Student: The target is a phosphoesterase from Oceanidesulfovibrio: MLLAVLSDTHLDHPDARFSAIYDRYLAPADILLHCGDIVSPSMLHHLMMHPDLKAVGGNMDYWGVREMLTDTVSFEAEGFVVGAVHGWGSGHGLAEKVAAAFGQEYDLVCFGHTHVYQHSEIDGIHVVNPGSVTQPRKGPPSIAYVYLEKDEPIRVEVIPLDSM

The starting nanobody, numbered sequentially along its chain, is: QVQLVESGGGLVQAGGSLRLSCAASGSTSSIILMGWYRQAPGKERELVAAIFLEDGATYYADSVKGRFTISRDNAKNTVYLQMNSLKPEDTAVYYCAARELYESRFYWGQGTQVTVSS

Here is the predicted structure of the unmutated complex.
């Protein structure tokens, strides 16, 4: 099972670049997870055409988008418990704060907000920030692939988008 | 719960037209999106067209733009796919899909076969 994780797209509409990224990397995934700051209704509509979209609201999302989303999501895939939140505050130590907020019943927690790709293992939890598709603070723009196979270790892969 | 029933598939010659229908029934008040996906043998299911029910915004795959039109009948919770200038590569099972507000997964119809012969 392939989980595609993206965050902090910050687009007023799906432009040609985003549409190419969607077709190549997002549409083929079994589950699409957006960790917030989408930000427009037309962007949310584009994501909603994915057959299994999970999304959380971010602090920059337009009011009409935010109303359609929750603060967190939680789901099970391949026997793994997965959570997501956008994140809050300055971003300092945020991966640890997110891991603590969800707890050890979670196998994977995804977040955004910082615009920085990160994969940490904290108290047995995989904590993943996919970075920003459009506005990275560090390194290239990115998404994350997470490979979930029942009874196998979770695998996480960064997908750099600087060639797009 | 939502049930989706497709109709209008069949055999047609290249260059011809078909009109697909999808009727939604059950608890339909929270449906925000309806659309069509297709799956050819040995291929993955792919988006064809979608319509958002509140504002009527439409979306099309590049492969069908200008040839296919999605529309709706608000009174009947029904969406249509008008397929013109059909090509052999349009041959597939066409599935109706619907998305409810706050739901992550689509509801799916059973599918209707479209076969385009040369």
């Amino acid at each position: 099972m392939l989980l595609a994780v993206l965050s902090d797209t910050h687009l007023d509409h799906p432009d040609a670049r985003f549409s190419a990224i969607y077709d190549r990397y997002l549409a083929p995934a079994d589950i699409l997870l957006h960790c917030g700051d989408i930000v427009s209704p037309s962007m949310l509509h584009h994501l909603m055409m994915h057959p299994d979209l999970k999304a959380v609201g971010g602090n920059m999302d337009y009011w009409g988008v935010r109303e359609m989303l929750t603060d967190t999501v939680s789901f099970e895939a391949e026997g793994f418990v997965v959570g997501a939140v956008h994140g809050w505050g300055s971003g300092h130590g945020l991966a640890e704060k997110v891991a603590a907020a969800f707890g050890q019943e979670y196998d994977l927690v995804c977040f955004g907000h910082t615009h920085v790709y990160q994969h940490s293992e904290i108290d047995g939890i995989h904590v993943v920030n996919p970075g920003s598709v459009t506005q990275p603070r560090k390194g290239p723009p990115s998404i994350a692939y997470v490979y979930l196979e029942k009874d196998e270790p979770i695998r996480v892969e960064v997908i750099p988008l600087d060639s797009m | 719960q939502v049930q989706l029933v497709e109709s209008g598939g069949g055999l047609v010659q290249a260059g011809g037209s078909l009109r697909l229908s999808c009727a939604a029934s059950g608890s339909t008040s929270s449906i925000i999106l309806m659309g069509w996906y297709r799956q050819a043998p040995g291929k993955e299911r792919e988006l064809v067209a979608a319509i958002f029910l509140e504002d009527g915004a439409t979306y099309y795959a590049d492969s069908v733009k200008g040839r296919f039109t999605i529309s709706r009948d608000n009174a009947k919770n029904t969406v249509y796919l008008q397929m013109n200038s059909l090509k052999p590569e349009d041959t597939a099972v066409y599935y109706c899909a619907a998305r409810e507000l706050y739901e992550s997964r689509f509801y799916w119809g059973q599918g209707t076969q479209v076969t385009v012969s040369s």

Tutor: Every structure and binding outcome here is a prediction from modelled complexes, not a measurement.

Student: What does F52Y in the binder's CDR2 do?

Tutor: The modelled interaction gets much weaker. F52 rests against the target's H45 and M48, whereas the tyrosine design cannot be placed reliably. The added hydroxyl may suit this helical patch poorly.

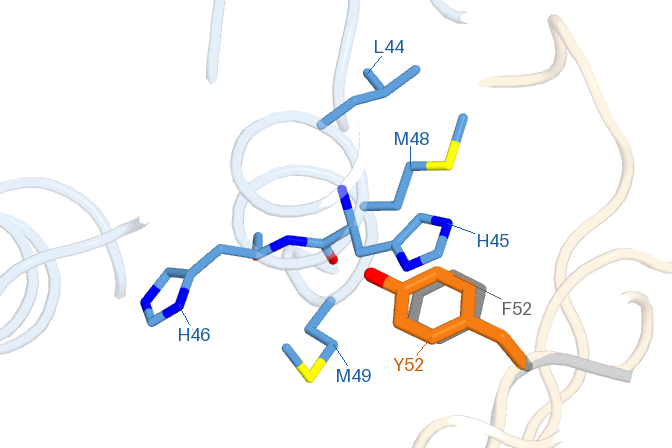
F52Y overlaid on the earlier pose, with the old side chain gray, the new one orange and target residues, including H45 and M48, blue. Here and below, any dashes link polar atoms that lie close in one sampled model; only those that persist from model to model count as bonds in the text.

Student: What about F106M in CDR3?

Tutor: It is predicted to be deleterious. F106 lies against target M49, H50 and P51, and its backbone hydrogen bonds to that of P51. Methionine loses that bond and the H50 contact, suggesting that the ring helps seat the backbone.

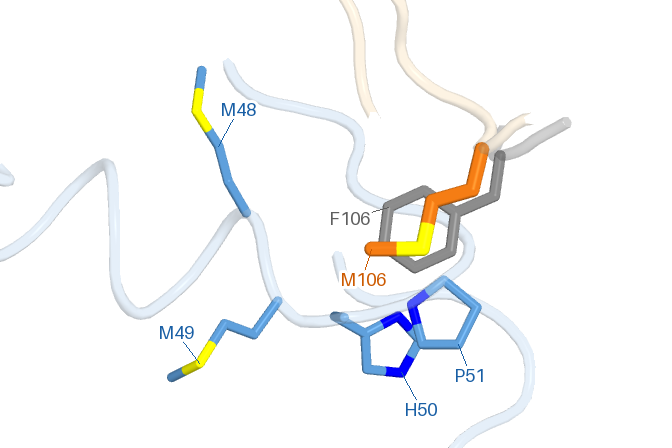
F106M beside target M49, H50 and P51.

Student: And E100L, in the same loop?

Tutor: The modelled interaction gets stronger, so this replaces the start as the working design. Neither residue makes a lasting contact with the target, which leaves the gain unexplained.

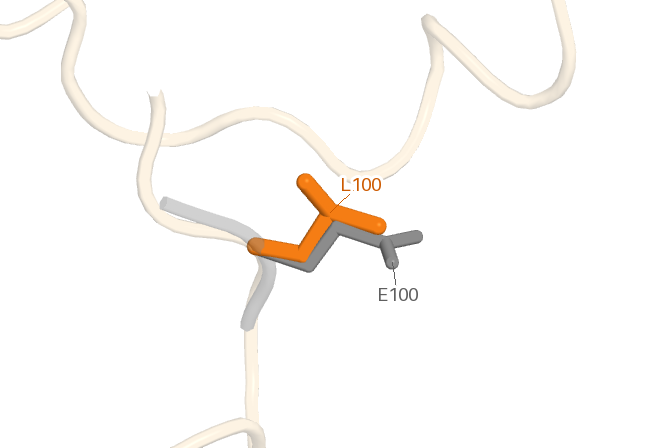
E100L, with no target residue near enough to show.

Student: How does its neighbour respond to R99M?

Tutor: That is predicted to be strongly deleterious. R99 leans on target M48 and hydrogen bonds to the backbone of M48 and H50. Methionine's side chain cannot donate such bonds, which may be why no dependable complex emerges.

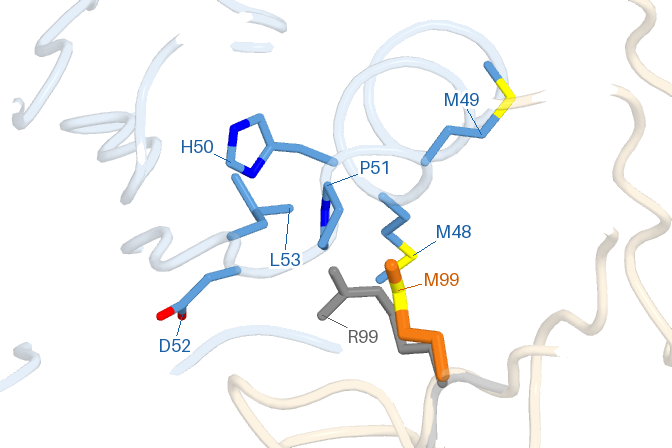
R99M overlaid on the earlier pose, near target M48 and H50.

Student: Suppose I32V in CDR1 comes with R105K in CDR3?

Tutor: The pair is predicted to be beneficial, and both join the working design. Valine keeps the contact with target M48 and adds M68. Lysine stays against target D52, losing arginine's salt bridge there but also its closeness to the positive charge of target K54. Either substitution could account for the gain.

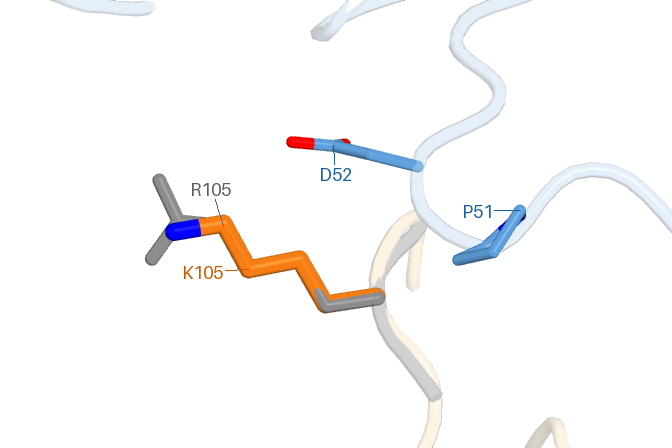
R105K beside target P51 and D52.

Student: What happens with D55H in CDR2 plus Y102F in CDR3?

Tutor: The modelled interaction becomes far weaker, with no trustworthy placement of the binder. D55 only grazes target H45, while Y102 contacts target M68 and L69 and hydrogen bonds to the E67 backbone. Losing the tyrosine hydroxyl is a plausible cause, but the histidine may contribute.

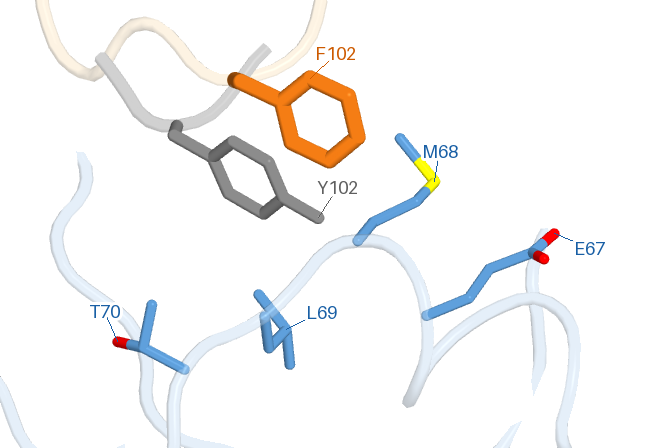
Y102F beside target E67, M68, L69 and T70.

Student: How does L33M in CDR1 fare?

Tutor: It strengthens the modelled interaction and is carried forward. Leucine hardly reaches target M48, whereas methionine settles against M49. Its longer, unbranched side chain probably fits this nonpolar surface more easily.

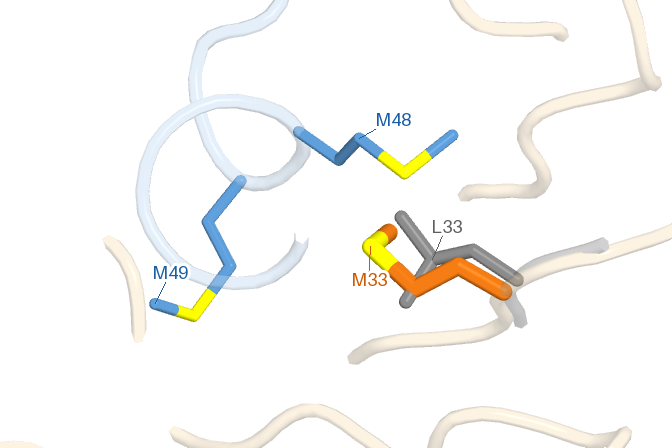
L33M beside target M48 and M49.

Student: What does D55S do by itself?

Tutor: It is predicted to be neutral, so the working design keeps D55. Aspartate and serine both just brush target H45, suggesting that the charge matters little here.

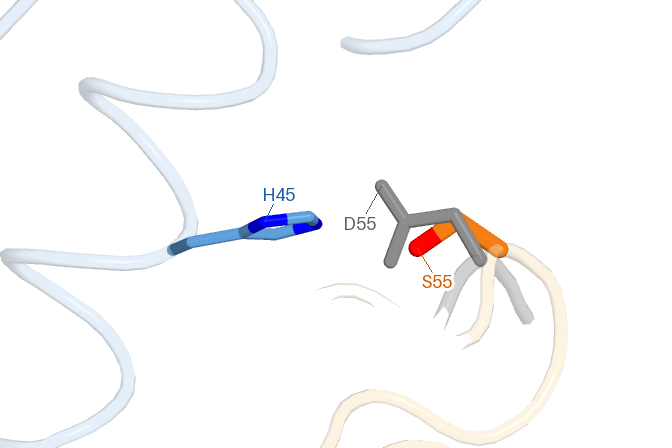
D55S beside target H45.

Student: And T58I with Y59S, also in CDR2?

Tutor: The modelled interaction gets stronger, and both are kept. Position 58 has no persistent target contact before or after. Serine retains tyrosine's contact with target M49 but gives up H46, while binder M33 gains M48. The smaller residue might let the binder settle differently, though the two effects cannot be separated.

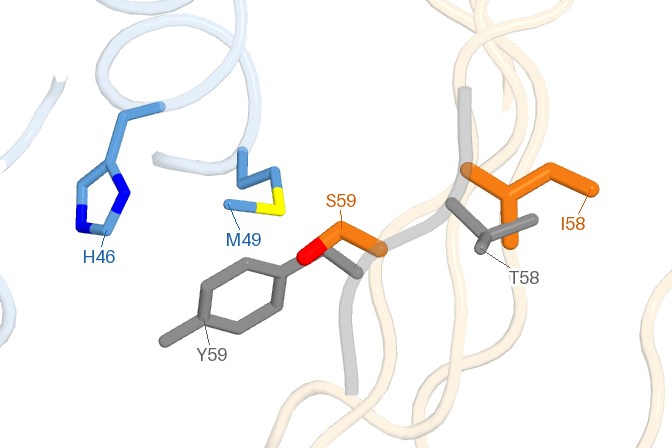
T58I and Y59S with target H46 and M49.

Student: Back in CDR3, what about L101F with S104A?

Tutor: This design is predicted to be strongly deleterious. Position 101 meets target M68 either way. Alanine preserves the backbone pairing with target L53 but loses serine's hydrogen bonds to D52 and K54, along with its packing against K54. Binder M33 also loses target M48. The missing polar bonds are likely contributors, though the bulkier phenylalanine may matter too.

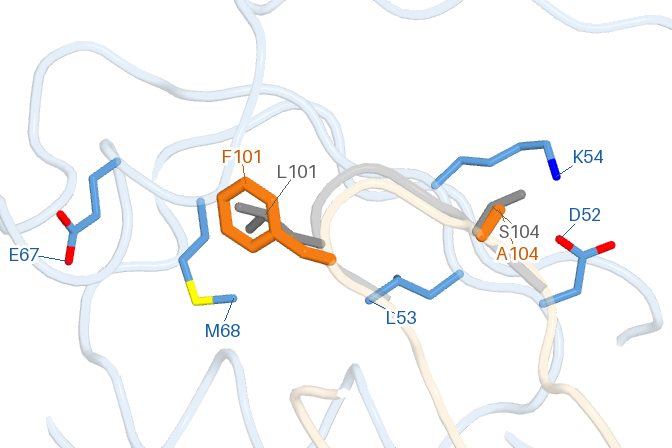
L101F and S104A with target D52, L53, K54 and M68.

Student: What comes of E54F in CDR2 together with K105R?

Tutor: The modelled interaction is about unchanged, and neither is adopted. E54 sits near the like charge of target E67, while phenylalanine contacts target L44, H45, M48 and M68. Position 105 stays against target D52, and binder D55 gains a hydrogen bond to H45. However, binder A50 and S59 both lose target M49, so the gains and losses may cancel.

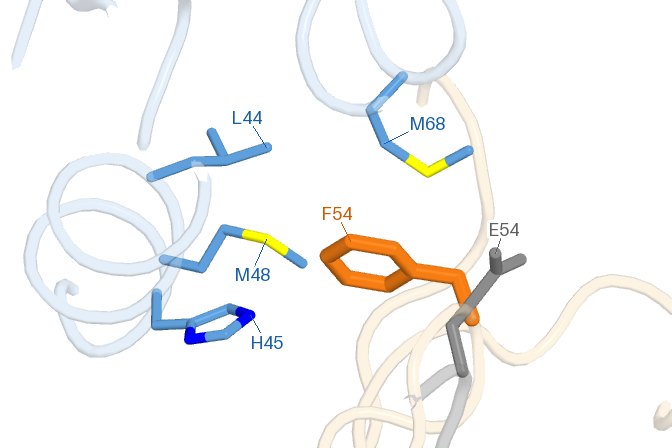
E54F among target L44, H45, M48 and M68.

Student: How about R99H with S104P?

Tutor: The modelled interaction weakens sharply, and the binder's position becomes uncertain. Histidine is probably too short for arginine's bonds to the target backbone at M48 and H50. Proline lacks both serine's hydroxyl and its backbone NH, which could disrupt the bonds to target D52, L53 and K54. Either loss might suffice.

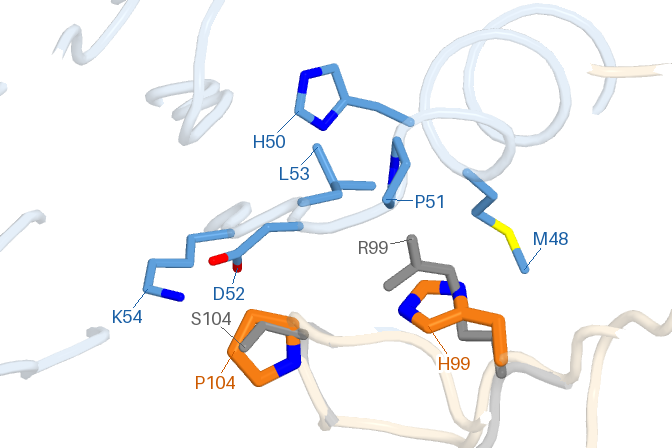
R99H and S104P overlaid on the earlier pose, near target M48, H50 and D52 to K54.

Student: And S104N with F106V?

Tutor: Together they are predicted to be highly deleterious. Asparagine still touches target K54 and makes a backbone hydrogen bond with it, but the bonds to D52 and L53 disappear. Valine only skims target P51, where phenylalanine covers M49 to P51 and pairs backbones. Binder Y37 picks up P51, but binder M33 and A50 lose M49, and Y102 loses target L69, so the disturbance seems to spread.

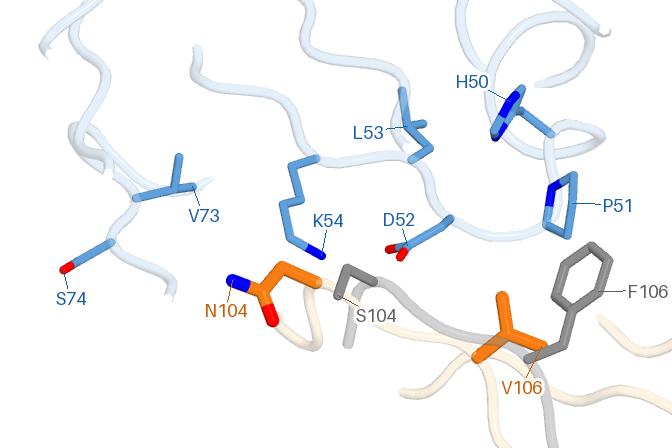
S104N and F106V along target H50 to K54.

Student: What if V32W accompanies F52Y?

Tutor: The modelled interaction is much weaker, with no convincing bound arrangement. In the working design, V32 touches target M48 and M68, and F52 touches H45, M48 and M49. Tryptophan may crowd that space, but F52Y is already unfavorable alone in the starting design, so tryptophan's share is unknown.

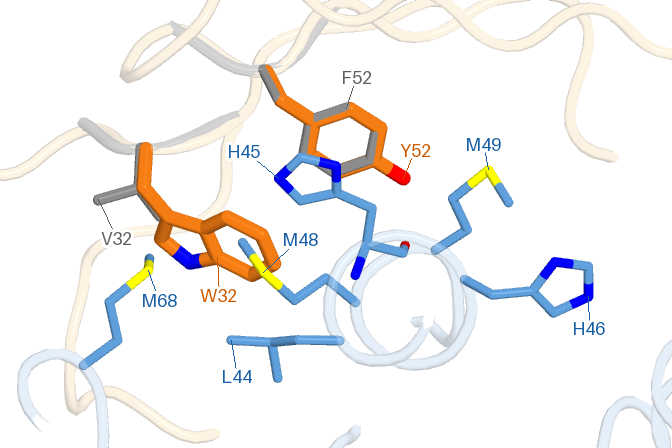
V32W and F52Y overlaid on the earlier pose, near target H45, M48, M49 and M68.

Student: And F52Y paired with Y102F?

Tutor: That is predicted to be strongly deleterious as well. Y52 gains a hydrogen bond to the target's H45 backbone but loses M49, as do binder M33, A50 and S59. F102 stays against target M68, L69 and T70, without the bond to E67. Accommodating a hydroxyl at 52 may draw the binder off M49, and losing one at 102 may add to the cost.

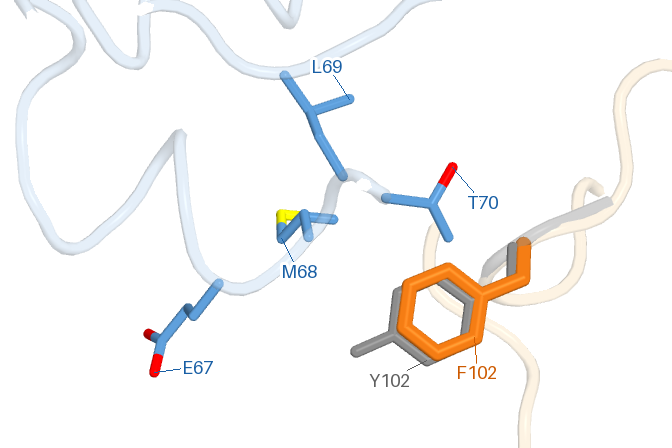
Y102F alongside target E67 to T70.

Student: What does F52N do?

Tutor: It greatly weakens the modelled interaction, leaving no reliable complex. A small polar amide presumably cannot replace the ring against target H45, M48 and M49. Taken with tyrosine, this suggests a preference for a large side chain without a polar tip.

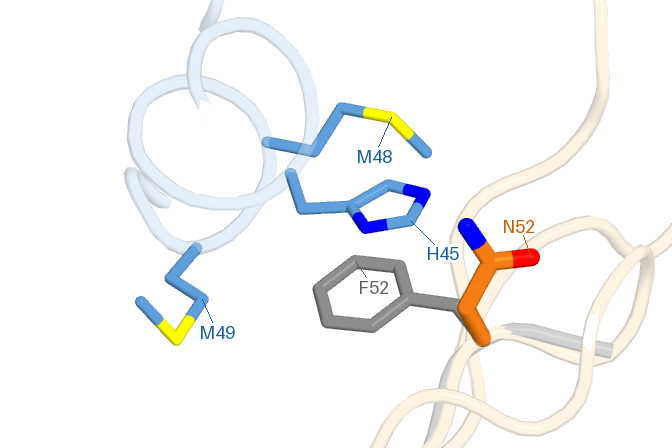
F52N overlaid on the earlier pose, near target H45, M48 and M49.

Student: And S104V alone?

Tutor: It is predicted to be strongly deleterious. Valine keeps the backbone pairing with target L53 and the packing against K54, but loses the hydrogen bonds to D52 and K54. This points to serine's small size and hydroxyl, a combination that alanine, proline and asparagine also lack.

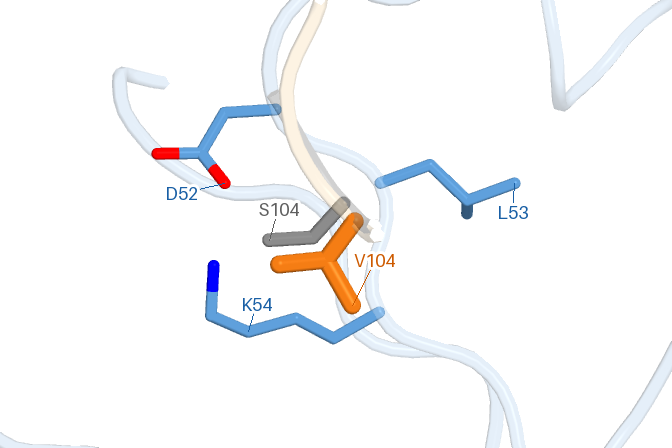
S104V beside target D52, L53 and K54.

Student: Which design comes out best overall?

Tutor: The working design carrying I32V, L33M, T58I, Y59S, E100L and R105K. Its modelled interaction is much stronger than the starting one, and its interface is predicted with confidence.

Its sequence is: QVQLVESGGGLVQAGGSLRLSCAASGSTSSIVMMGWYRQAPGKERELVAAIFLEDGAISYADSVKGRFTISRDNAKNTVYLQMNSLKPEDTAVYYCAARLLYESKFYWGQGTQVTVSS

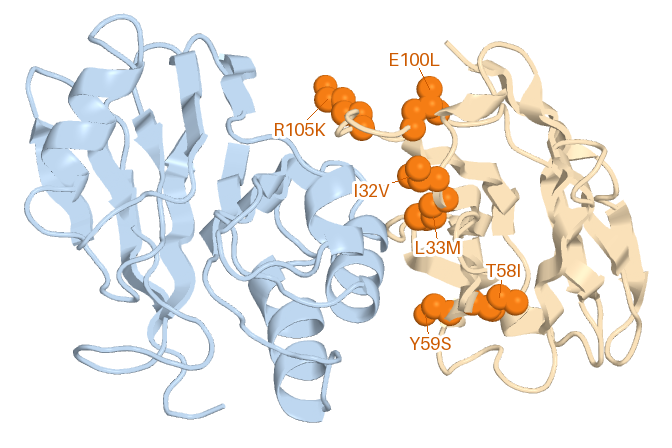
The whole final complex, with the target pale blue, the binder pale orange and side chains that differ from the start as orange spheres.

Student: So what does this target want from a binder?

Tutor: The predictions favor largely nonpolar cover for the target's helical methionines, M48, M49 and M68. Binder F52 appears central, supported by V32, M33, L47, A50 and L101, with flexible methionine preferred to leucine at 33. Nearby, the aromatic rings of binder F106 and W108 cover target P51.

They also favor well-placed hydrogen bonds, many to the target's backbone: binder R99 to M48 and H50, Y37 to M49, F106 to P51, and S104 to L53 as well as D52 and K54. Tyrosine at 102, bonded to target E67, seems worth keeping, although it is never changed alone. Binder position 55 tolerates serine, and leucine is favored over glutamate at 100 for reasons the contacts do not reveal.

The predictions argue against putting a polar group at 52, replacing arginine at 99 or serine at 104, and removing the ring at 106. Extra contacts elsewhere bring no predicted gain in the designs that also loosen the binder's hold on target M49.